Q: A cysteine lies among leucines and a valine on the strands of our target, a bacterial HotDog ACOT-type domain-containing protein. What does such a surface want from a nanobody?

Target: MNHEIDNNLQPEGELSLLLPAGSDATNMFGDVFGGWVSAKMVQASEIYAAKLSKGRVSTVSIGQMAFMSPVREGTVMSFYTKLIESGRSSLRVSVEAWGCCPDGSELRKVTETECVQVAIDGHGHIRDIAAFD

Starting nanobody: EVQLVESGGGLVQPGGSLTLSCAASGFTDKTSISAWYRQAPGKKRELVAGIGDDDLAHYMDSVKGRFTISRDNAKNSVYLQMNSLRAEDTAVYYCATFFTKGKKLKAVWGQGTLVTVSS

The predicted pose of the binder on its target:
């Protein structure tokens, strides 16, 4: 590692979800399922979009993911979210998943995707998003 | 600034129980993971149980059903209830808190408490 790694070690966006990868995330060999990571990325995007739109949201699309690094049991996973664009009722959110070894020695980007969230009201109907803060 | 102090370790017979406690001082107001890790001699430190910022507990498979993690945010304390202990659970147990400061992930570790499971 060198002093220029700040660009490679700096996740983009706001931290929206932080959790350890336990056995609920792994197969019998201790490898973390991509599906588990994907589910947590969607969760992070919903948390973030709900905050921005000040209300309920529903996931309407999940983009492609390429997994760049393997994830082992015990990895501390952090999920960073950033707004890419918004429409009248929709938010396109970038999500980056990053993993850190338990001893803190390595921080690696695991994957990234885009999710589209739609603002909904208490009855599940699409609602307009008020102006962002 | 944040400091973690573990307690509750000791010698116990197979099948026995222990409760580990972790007290935090120098409180942070950031969302955090509270976790227990363990390290047996000559082995790598491994996750035992953790509570993510979604407030859900996560366990490694070998302790699932025997260990229970809990967190009391009002007391800044994290607990690990260990039941049905086995010799393979012998290790130094570390409390850990992971949180962000700025955009950087930070970890704080306790000094460790020894658990020995022996006849």
């Amino acid at each position: 590692m060198n002093h220029e790694i700040d660009n490679n070690l700096q996740p983009e966006g706001e931290l929206s979800l932080l959790l350890p990868a336990g056995s609920d995330a792994t197969n019998m060999f201790g490898d973390v399922f991509g599906g588990w990571v994907s589910a947590k990325m969607v969760q992070a995007s919903e948390i973030y979009a709900a905050k921005l739109s000040k209300g309920r949201v529903s996931t309407v699309s999940i983009g492609q993911m390429a997994f760049m690094s393997p994830v082992r049991e015990g990895t501390v996973m952090s999920f960073y979210t950033k707004l890419i664009e918004s429409g009248r009722s929709s938010l396109r959110v970038s999500v980056e998943a990053w993993g850190c070894c338990p001893d803190g020695s390595e921080l690696r980007k695991v994957t990234e995707t885009e999710c589209v969230q739609v603002a909904i009201d208490g009855h599940g109907h699409i609602r307009d998003i008020a102006a962002f803060d | 600034e944040v400091q973690l102090v573990e307690s509750g370790g000791g010698l116990v017979q197979p099948g026995g129980s222990l409760t580990l406690s972790c007290a935090a001082s120098g409180f942070t107001d950031k969302t955090s993971i509270s976790a227990w890790y363990r390290q047996a001699p000559g082995k790598k430190r491994e996750l035992v149980a953790g509570i993510g910022d979604d407030d859900l507990a996560h366990y490694m498979d070998s302790v699932k059903g025997r260990f229970t993690i809990s967190r009391d945010n009002a007391k800044n304390s994290v607990y690990l209830q260990m039941n049905s202990l086995r010799a393979e659970d012998t290790a130094v147990y570390y409390c850990a808190t992971f949180f962000t400061k700025g955009k950087k992930l930070k970890a704080v570790w306790g000094q460790g408490t020894l658990v020995t499971v022996s006849s």

A: Each variant is compared with the incumbent, the best design so far. All structures and binding outcomes here are computed, not measured. Numbering is sequential along each chain, not by an antibody scheme.

Q: If H58N/K104H/L105V were made, would binding suffer?

A: Yes, predicted binding suffers. The binder loses a ring in CDR2, and a positive charge and some bulk in CDR3. Neither it nor the start docks reliably, so contacts cannot explain why.

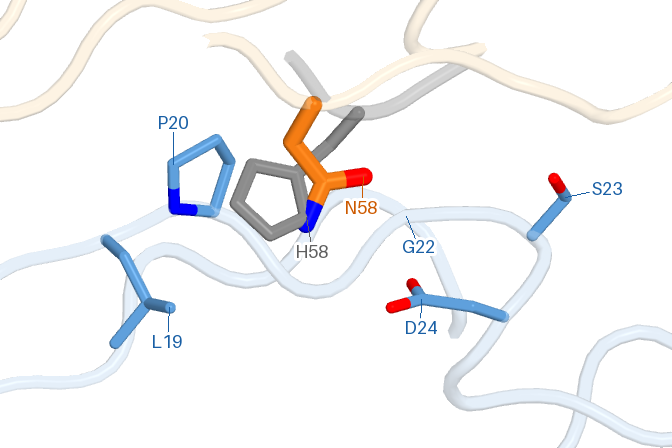
H58N near target Leu19, Pro20 and Ser23, with the old side chain gray, the new one orange and target residues blue. Each close-up shows one of several predicted models, with close polar atoms joined by dashes; the text counts only contacts that most of the models share.

Q: Where does D53F/K103T stand?

A: Behind the incumbent, by prediction. Two charged side chains give way to an aromatic ring and a small polar group, with no dependable placement on the target.

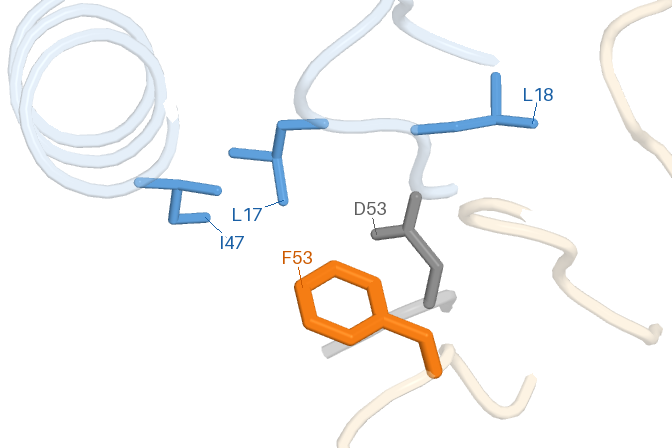
D53F near target Leu17, Leu18 and Ile47.

Q: Does D53F/Y59S make the binder stick better?

A: No, modelled binding is worse. CDR2 gains one ring and loses another, and the binding geometry remains uncertain.

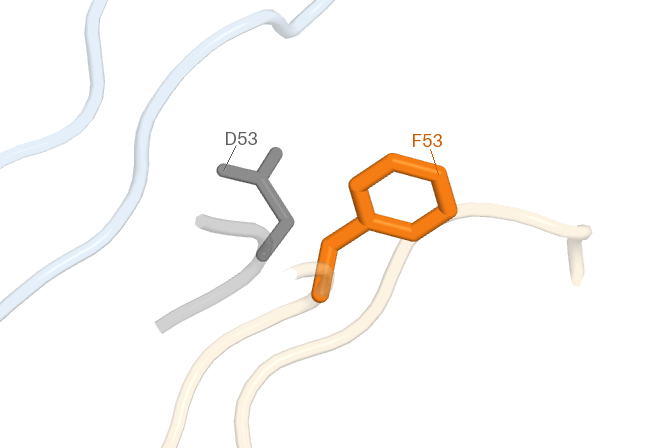
D53F, with the old binder overlaid on the new pose and no target residue near enough to draw.

Q: How does G52A/L105I affect recognition?

A: Predicted recognition suffers. Alanine restricts a flexible backbone and isoleucine moves a branch closer to the main chain, but no trustworthy complex shows whether either matters.

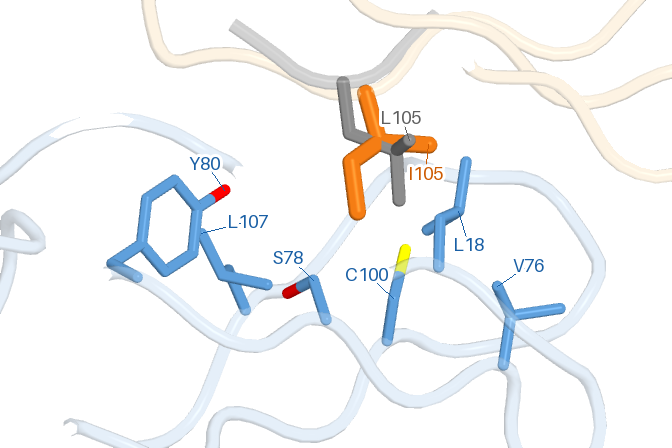
L105I near target Leu18, Val76 and Cys100.

Q: Would G50L/D53F/K103D harm binding?

A: Yes, it is expected to. CDR2 becomes bulkier and greasier and a CDR3 charge is reversed, without the binder settling into a clear position.

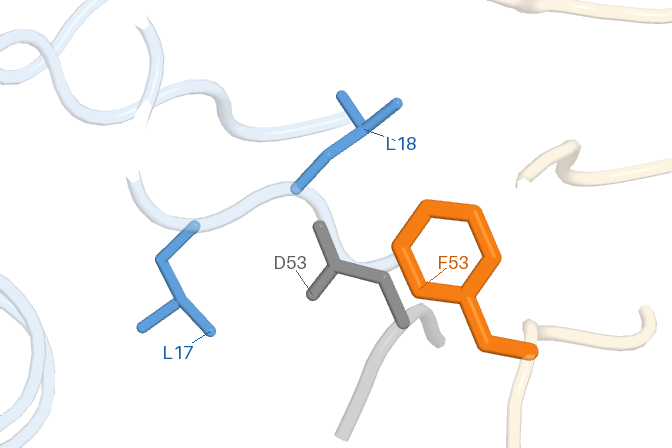
D53F beside target Leu17 and Leu18.

Q: How does G50M/D53L rank?

A: Below the incumbent in predicted binding. These hydrophobic CDR2 side chains, more flexible than rings, also leave the docking unresolved.

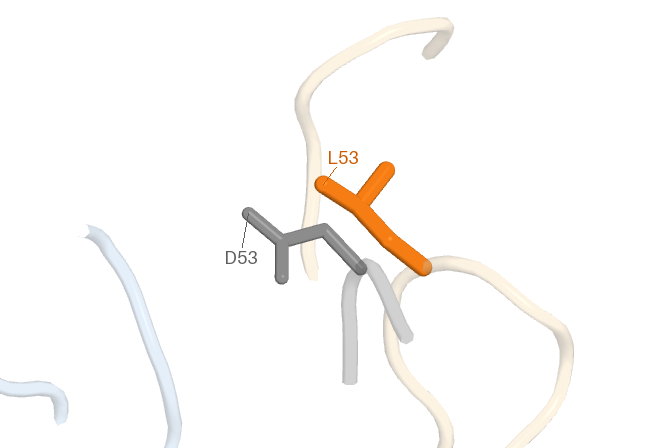
D53L, with the old binder overlaid on the new pose and no target residue within drawing range.

Q: Does D53Y/D54Q/K104S tighten the grip?

A: No, computed binding weakens. Two acids and a lysine become neutral hydrogen-bonding residues, but no partners can be reliably assigned to them.

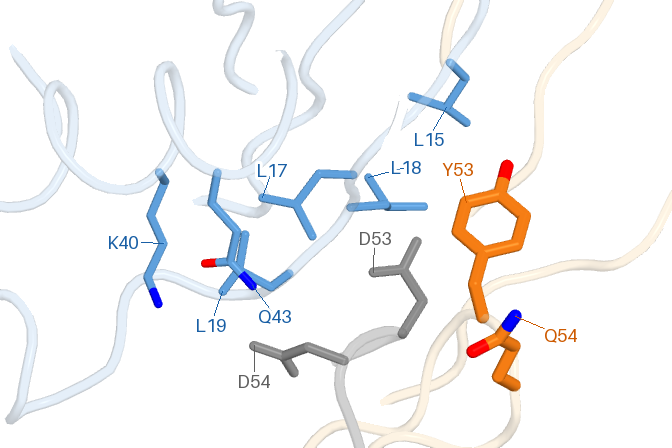
D53Y/D54Q near target Leu17, Leu18, Lys40 and Gln43.

Q: What does I33A/G52Y/D53L do to recognition?

A: It declines in the model. CDR1 loses hydrophobic bulk while CDR2 gains it, again with no interface certain enough to interpret. The start remains the incumbent.

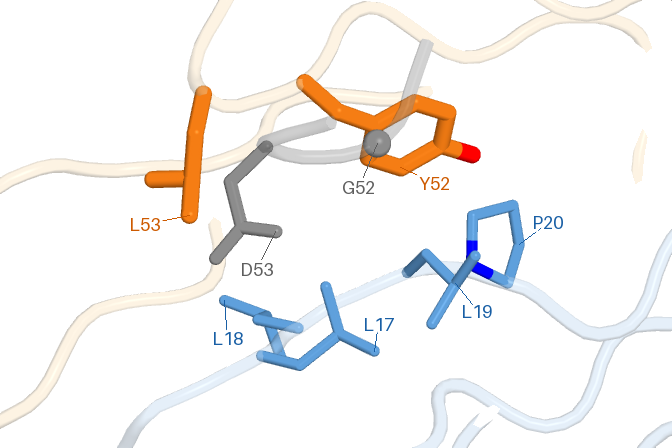
G52Y/D53L beside target Leu17, Leu18, Leu19 and Pro20.

Q: If T100L/L105F were made, would binding suffer?

A: No, predicted binding improves, and a credible complex appears. Binder Leu100 rests against target Leu15, while binder Phe105 lies across target Leu18, Val76, Cys100 and Leu107. Larger nonpolar side chains plausibly cover this greasy patch better, though neither substitution can take the credit alone. Both are carried forward.

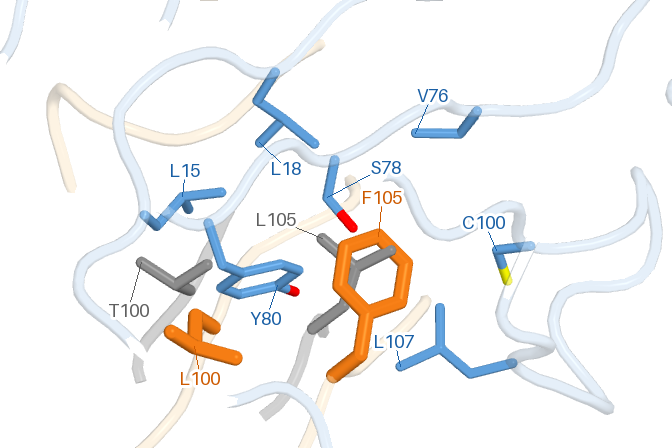
T100L/L105F with target Leu15, Leu18, Val76, Cys100 and Leu107.

Q: Where does I33T/D53E stand against this new incumbent?

A: Behind it in predicted binding. Binder Ile33 contacts target Leu18, Leu19 and Val76; threonine trades Val76 for Pro20 and hydrogen-bonds to the Leu18 backbone. Binder Asp53 lies against target Leu17 and Leu18 and bonds to the latter's backbone, whereas the longer glutamate only grazes that stretch. The losses seem to outweigh the gains, which include binder Leu100 reaching target Tyr80.

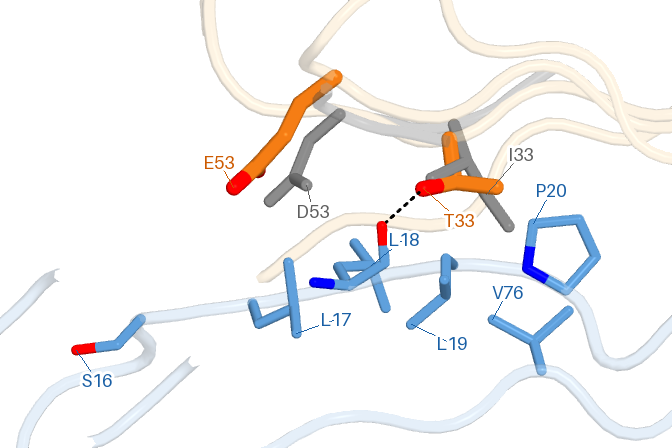
I33T/D53E with target Leu17, Leu18, Leu19, Pro20 and Val76.

Q: Does I33W/H58L make it stick better?

A: No, predicted binding is far worse, and the docking becomes uncertain. Tryptophan may be too large for the place binder Ile33 occupies against target Leu18, Leu19 and Val76. However, binder His58, which touches target Pro20, changes too.

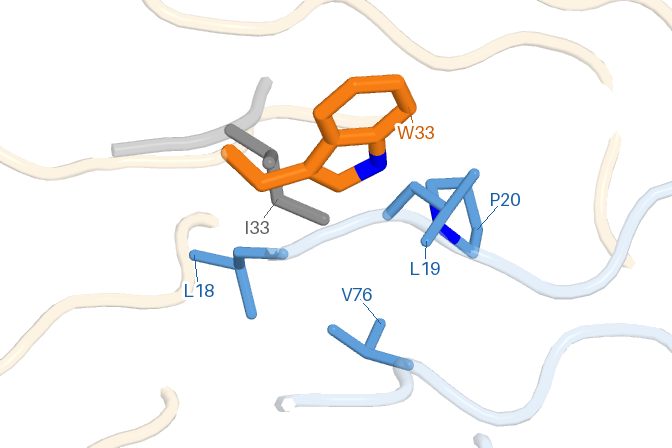
I33W near target Leu18, Leu19, Pro20 and Val76.

Q: What is the effect of D53R/F98V on recognition?

A: Modelled recognition suffers greatly, with no reliable complex left. Arginine reverses the charge where binder Asp53 bonds to the target's Leu18 backbone, and valine removes the ring that binder Phe98 sets against target Val76. Either could be responsible.

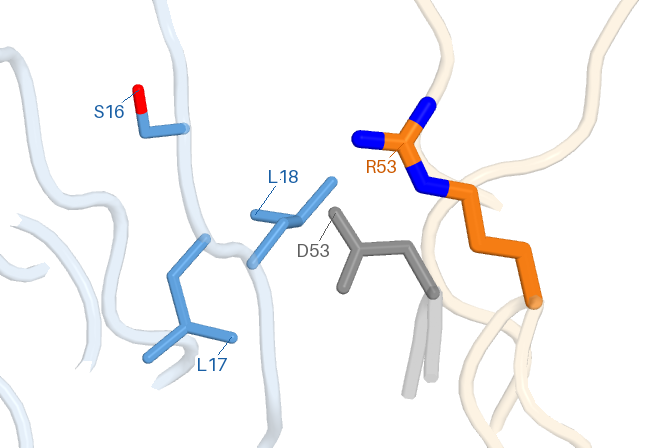
D53R, overlaid on the earlier design's pose, near target Ser16, Leu17 and Leu18.

Q: Would binding suffer with F98R/A107V?

A: Yes, severely in the prediction, and the binder's position is no longer clear. A charge replacing binder Phe98 probably suits target Val76 poorly. Binder Ala107 only brushes target Gly104, but enlarging it may also contribute.

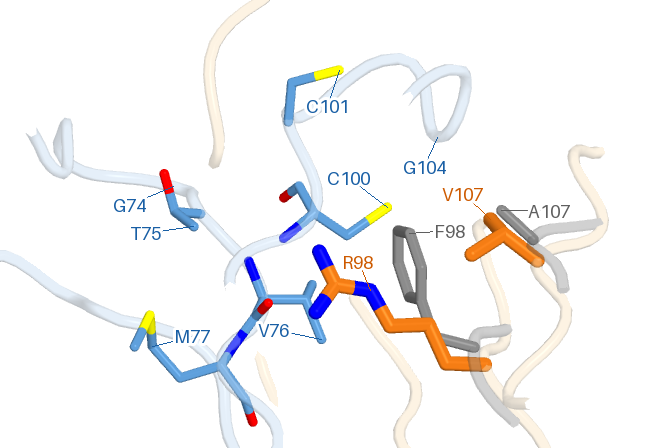
F98R/A107V, overlaid on the earlier design's pose, near target Val76, Cys100 and Gly104.

Q: Where does I33W/I51F/D53W fall?

A: Far behind the incumbent in computed binding. In the incumbent, binder Ile33 and Asp53 both meet target Leu18, and binder Ile51 skims target Pro20. Three large rings may overcrowd this region, though the variant has no dependable structure to confirm it.

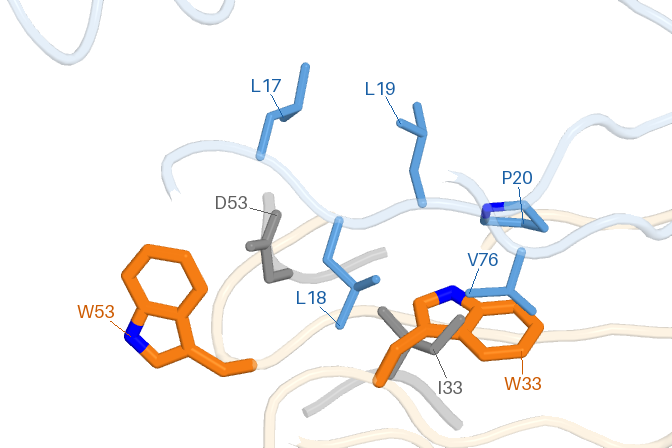
I33W/D53W with target Leu17, Leu18, Leu19 and Val76.

Q: Does D53G/Y59V/F105V strengthen binding?

A: Yes, predicted binding improves greatly, and all three substitutions are kept. Oddly, each position loses contacts. Binder Gly53 gives up the hydrogen bonds to target Leu18, binder Val59 lacks the tyrosine's backbone bond to target Ser23, and binder Val105 retains only target Leu18.

The nanobody also shifts: its Ile33 leaves target Val76, while its framework Met60 gains target Gly22, Ser23 and Glu73. Smaller side chains may allow a better overall seating, but local contacts do not explain the gain or single out a substitution.

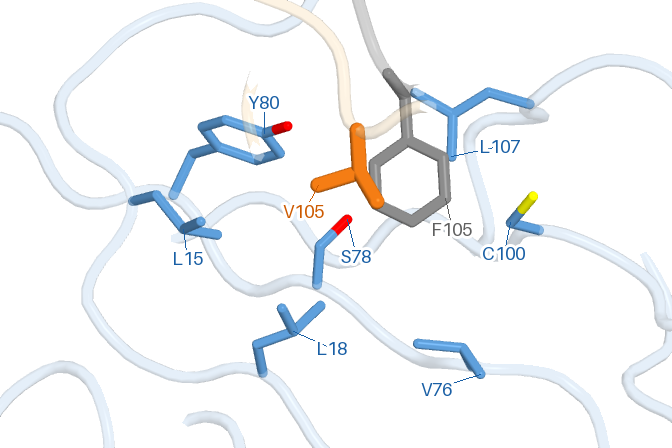
F105V near target Leu18, Val76, Cys100 and Leu107.

Q: How does H58Y/V105F affect recognition?

A: Predicted recognition improves, making this the incumbent. Binder Tyr58 covers target Leu19 and Pro20, as the histidine does. Binder Phe105 exchanges valine's contact with target Leu18 for Ser78, Cys100 and Leu107. Meanwhile, binder Lys103 loses a backbone hydrogen bond to target Tyr80, and binder Lys104 leaves target Leu107. The restored ring's reach may compensate, although the tyrosine could matter too.

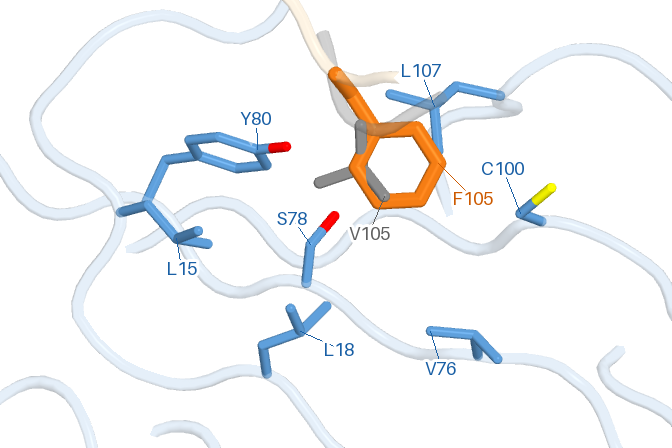
V105F with target Leu18, Ser78, Cys100 and Leu107.

Q: If F98W/F105D were made, would binding suffer?

A: Yes, modelled binding drops sharply, and the nanobody docks differently. Binder Phe98 touches target Val76 and Cys100; tryptophan keeps Cys100 but swaps Val76 for Glu106 and Leu107. Binder Asp105 loses the ring's packing and merely grazes target Ser105, Glu106 and Leu107. A carboxylate is costly to bury, so it is probably a poor match for this largely nonpolar patch.

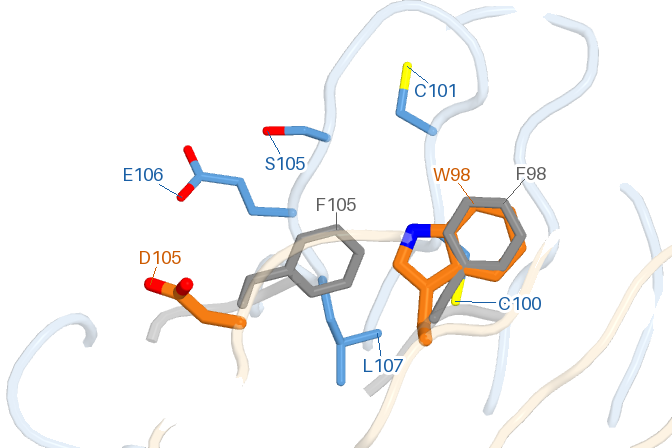
F98W/F105D, with the old binder overlaid on the new pose, near target Cys100, Glu106 and Leu107.

Q: Where does Y58F/L100F stand?

A: Far behind the incumbent in predicted binding, with a different docking. Binder Phe58, lacking the hydroxyl, adds target Leu18 and Val76 to Leu19 and Pro20. Binder Phe100 abandons the leucine's partner, target Leu15, for Gln10, Pro11, Trp98 and Leu107. These contacts do not explain the drop by themselves; the substitutions may disrupt a better arrangement.

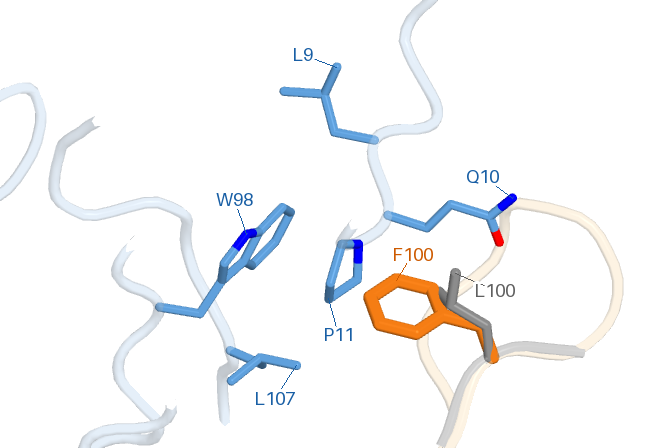
L100F, with the old binder overlaid on the new pose, near target Gln10, Pro11, Trp98 and Leu107.

Q: Which design is best overall?

A: The one carrying D53G/H58Y/Y59V/T100L/L105F relative to the start, which it far surpasses in predicted binding.

Its sequence: EVQLVESGGGLVQPGGSLTLSCAASGFTDKTSISAWYRQAPGKKRELVAGIGGDDLAYVMDSVKGRFTISRDNAKNSVYLQMNSLRAEDTAVYYCATFFLKGKKFKAVWGQGTLVTVSS

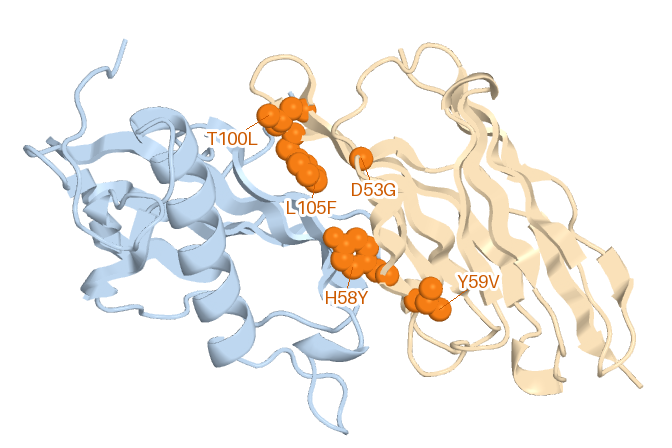
The whole final complex, with the target pale blue, the binder pale orange and side chains that differ from the start as orange spheres.

Q: So what does this target want from a binder?

A: The predictions favor fitted hydrophobic cover for its strands. In CDR3, that means Phe98 on target Val76 and Cys100, aliphatic Leu100 on target Leu15, and aromatic Phe105 on target Ser78, Cys100 and Leu107. Binder Ile33 and Tyr58 together cover target Leu18 through Pro20, while the best seating comes with small residues at binder positions 53 and 59.

The modelled framework contributes as well. Binder Tyr37 and Trp109 meet target Pro102, binder Leu47 meets target Pro20 and Gly74, and binder Met60 meets target Gly22 and Glu73. Hydrogen bonds involving backbone atoms link binder Tyr37, Arg45 and Asp61 to target Gly74, Arg72 and Ser23, respectively. Binder Lys44 near target Arg72 is a possible repulsion.

The predictions disfavor variants with a charge at binder position 98 or 105, tryptophan at 33, larger replacements at 53, or phenylalanine at 58 and 100 together. Every variant combines substitutions, so each single-position preference remains an inference.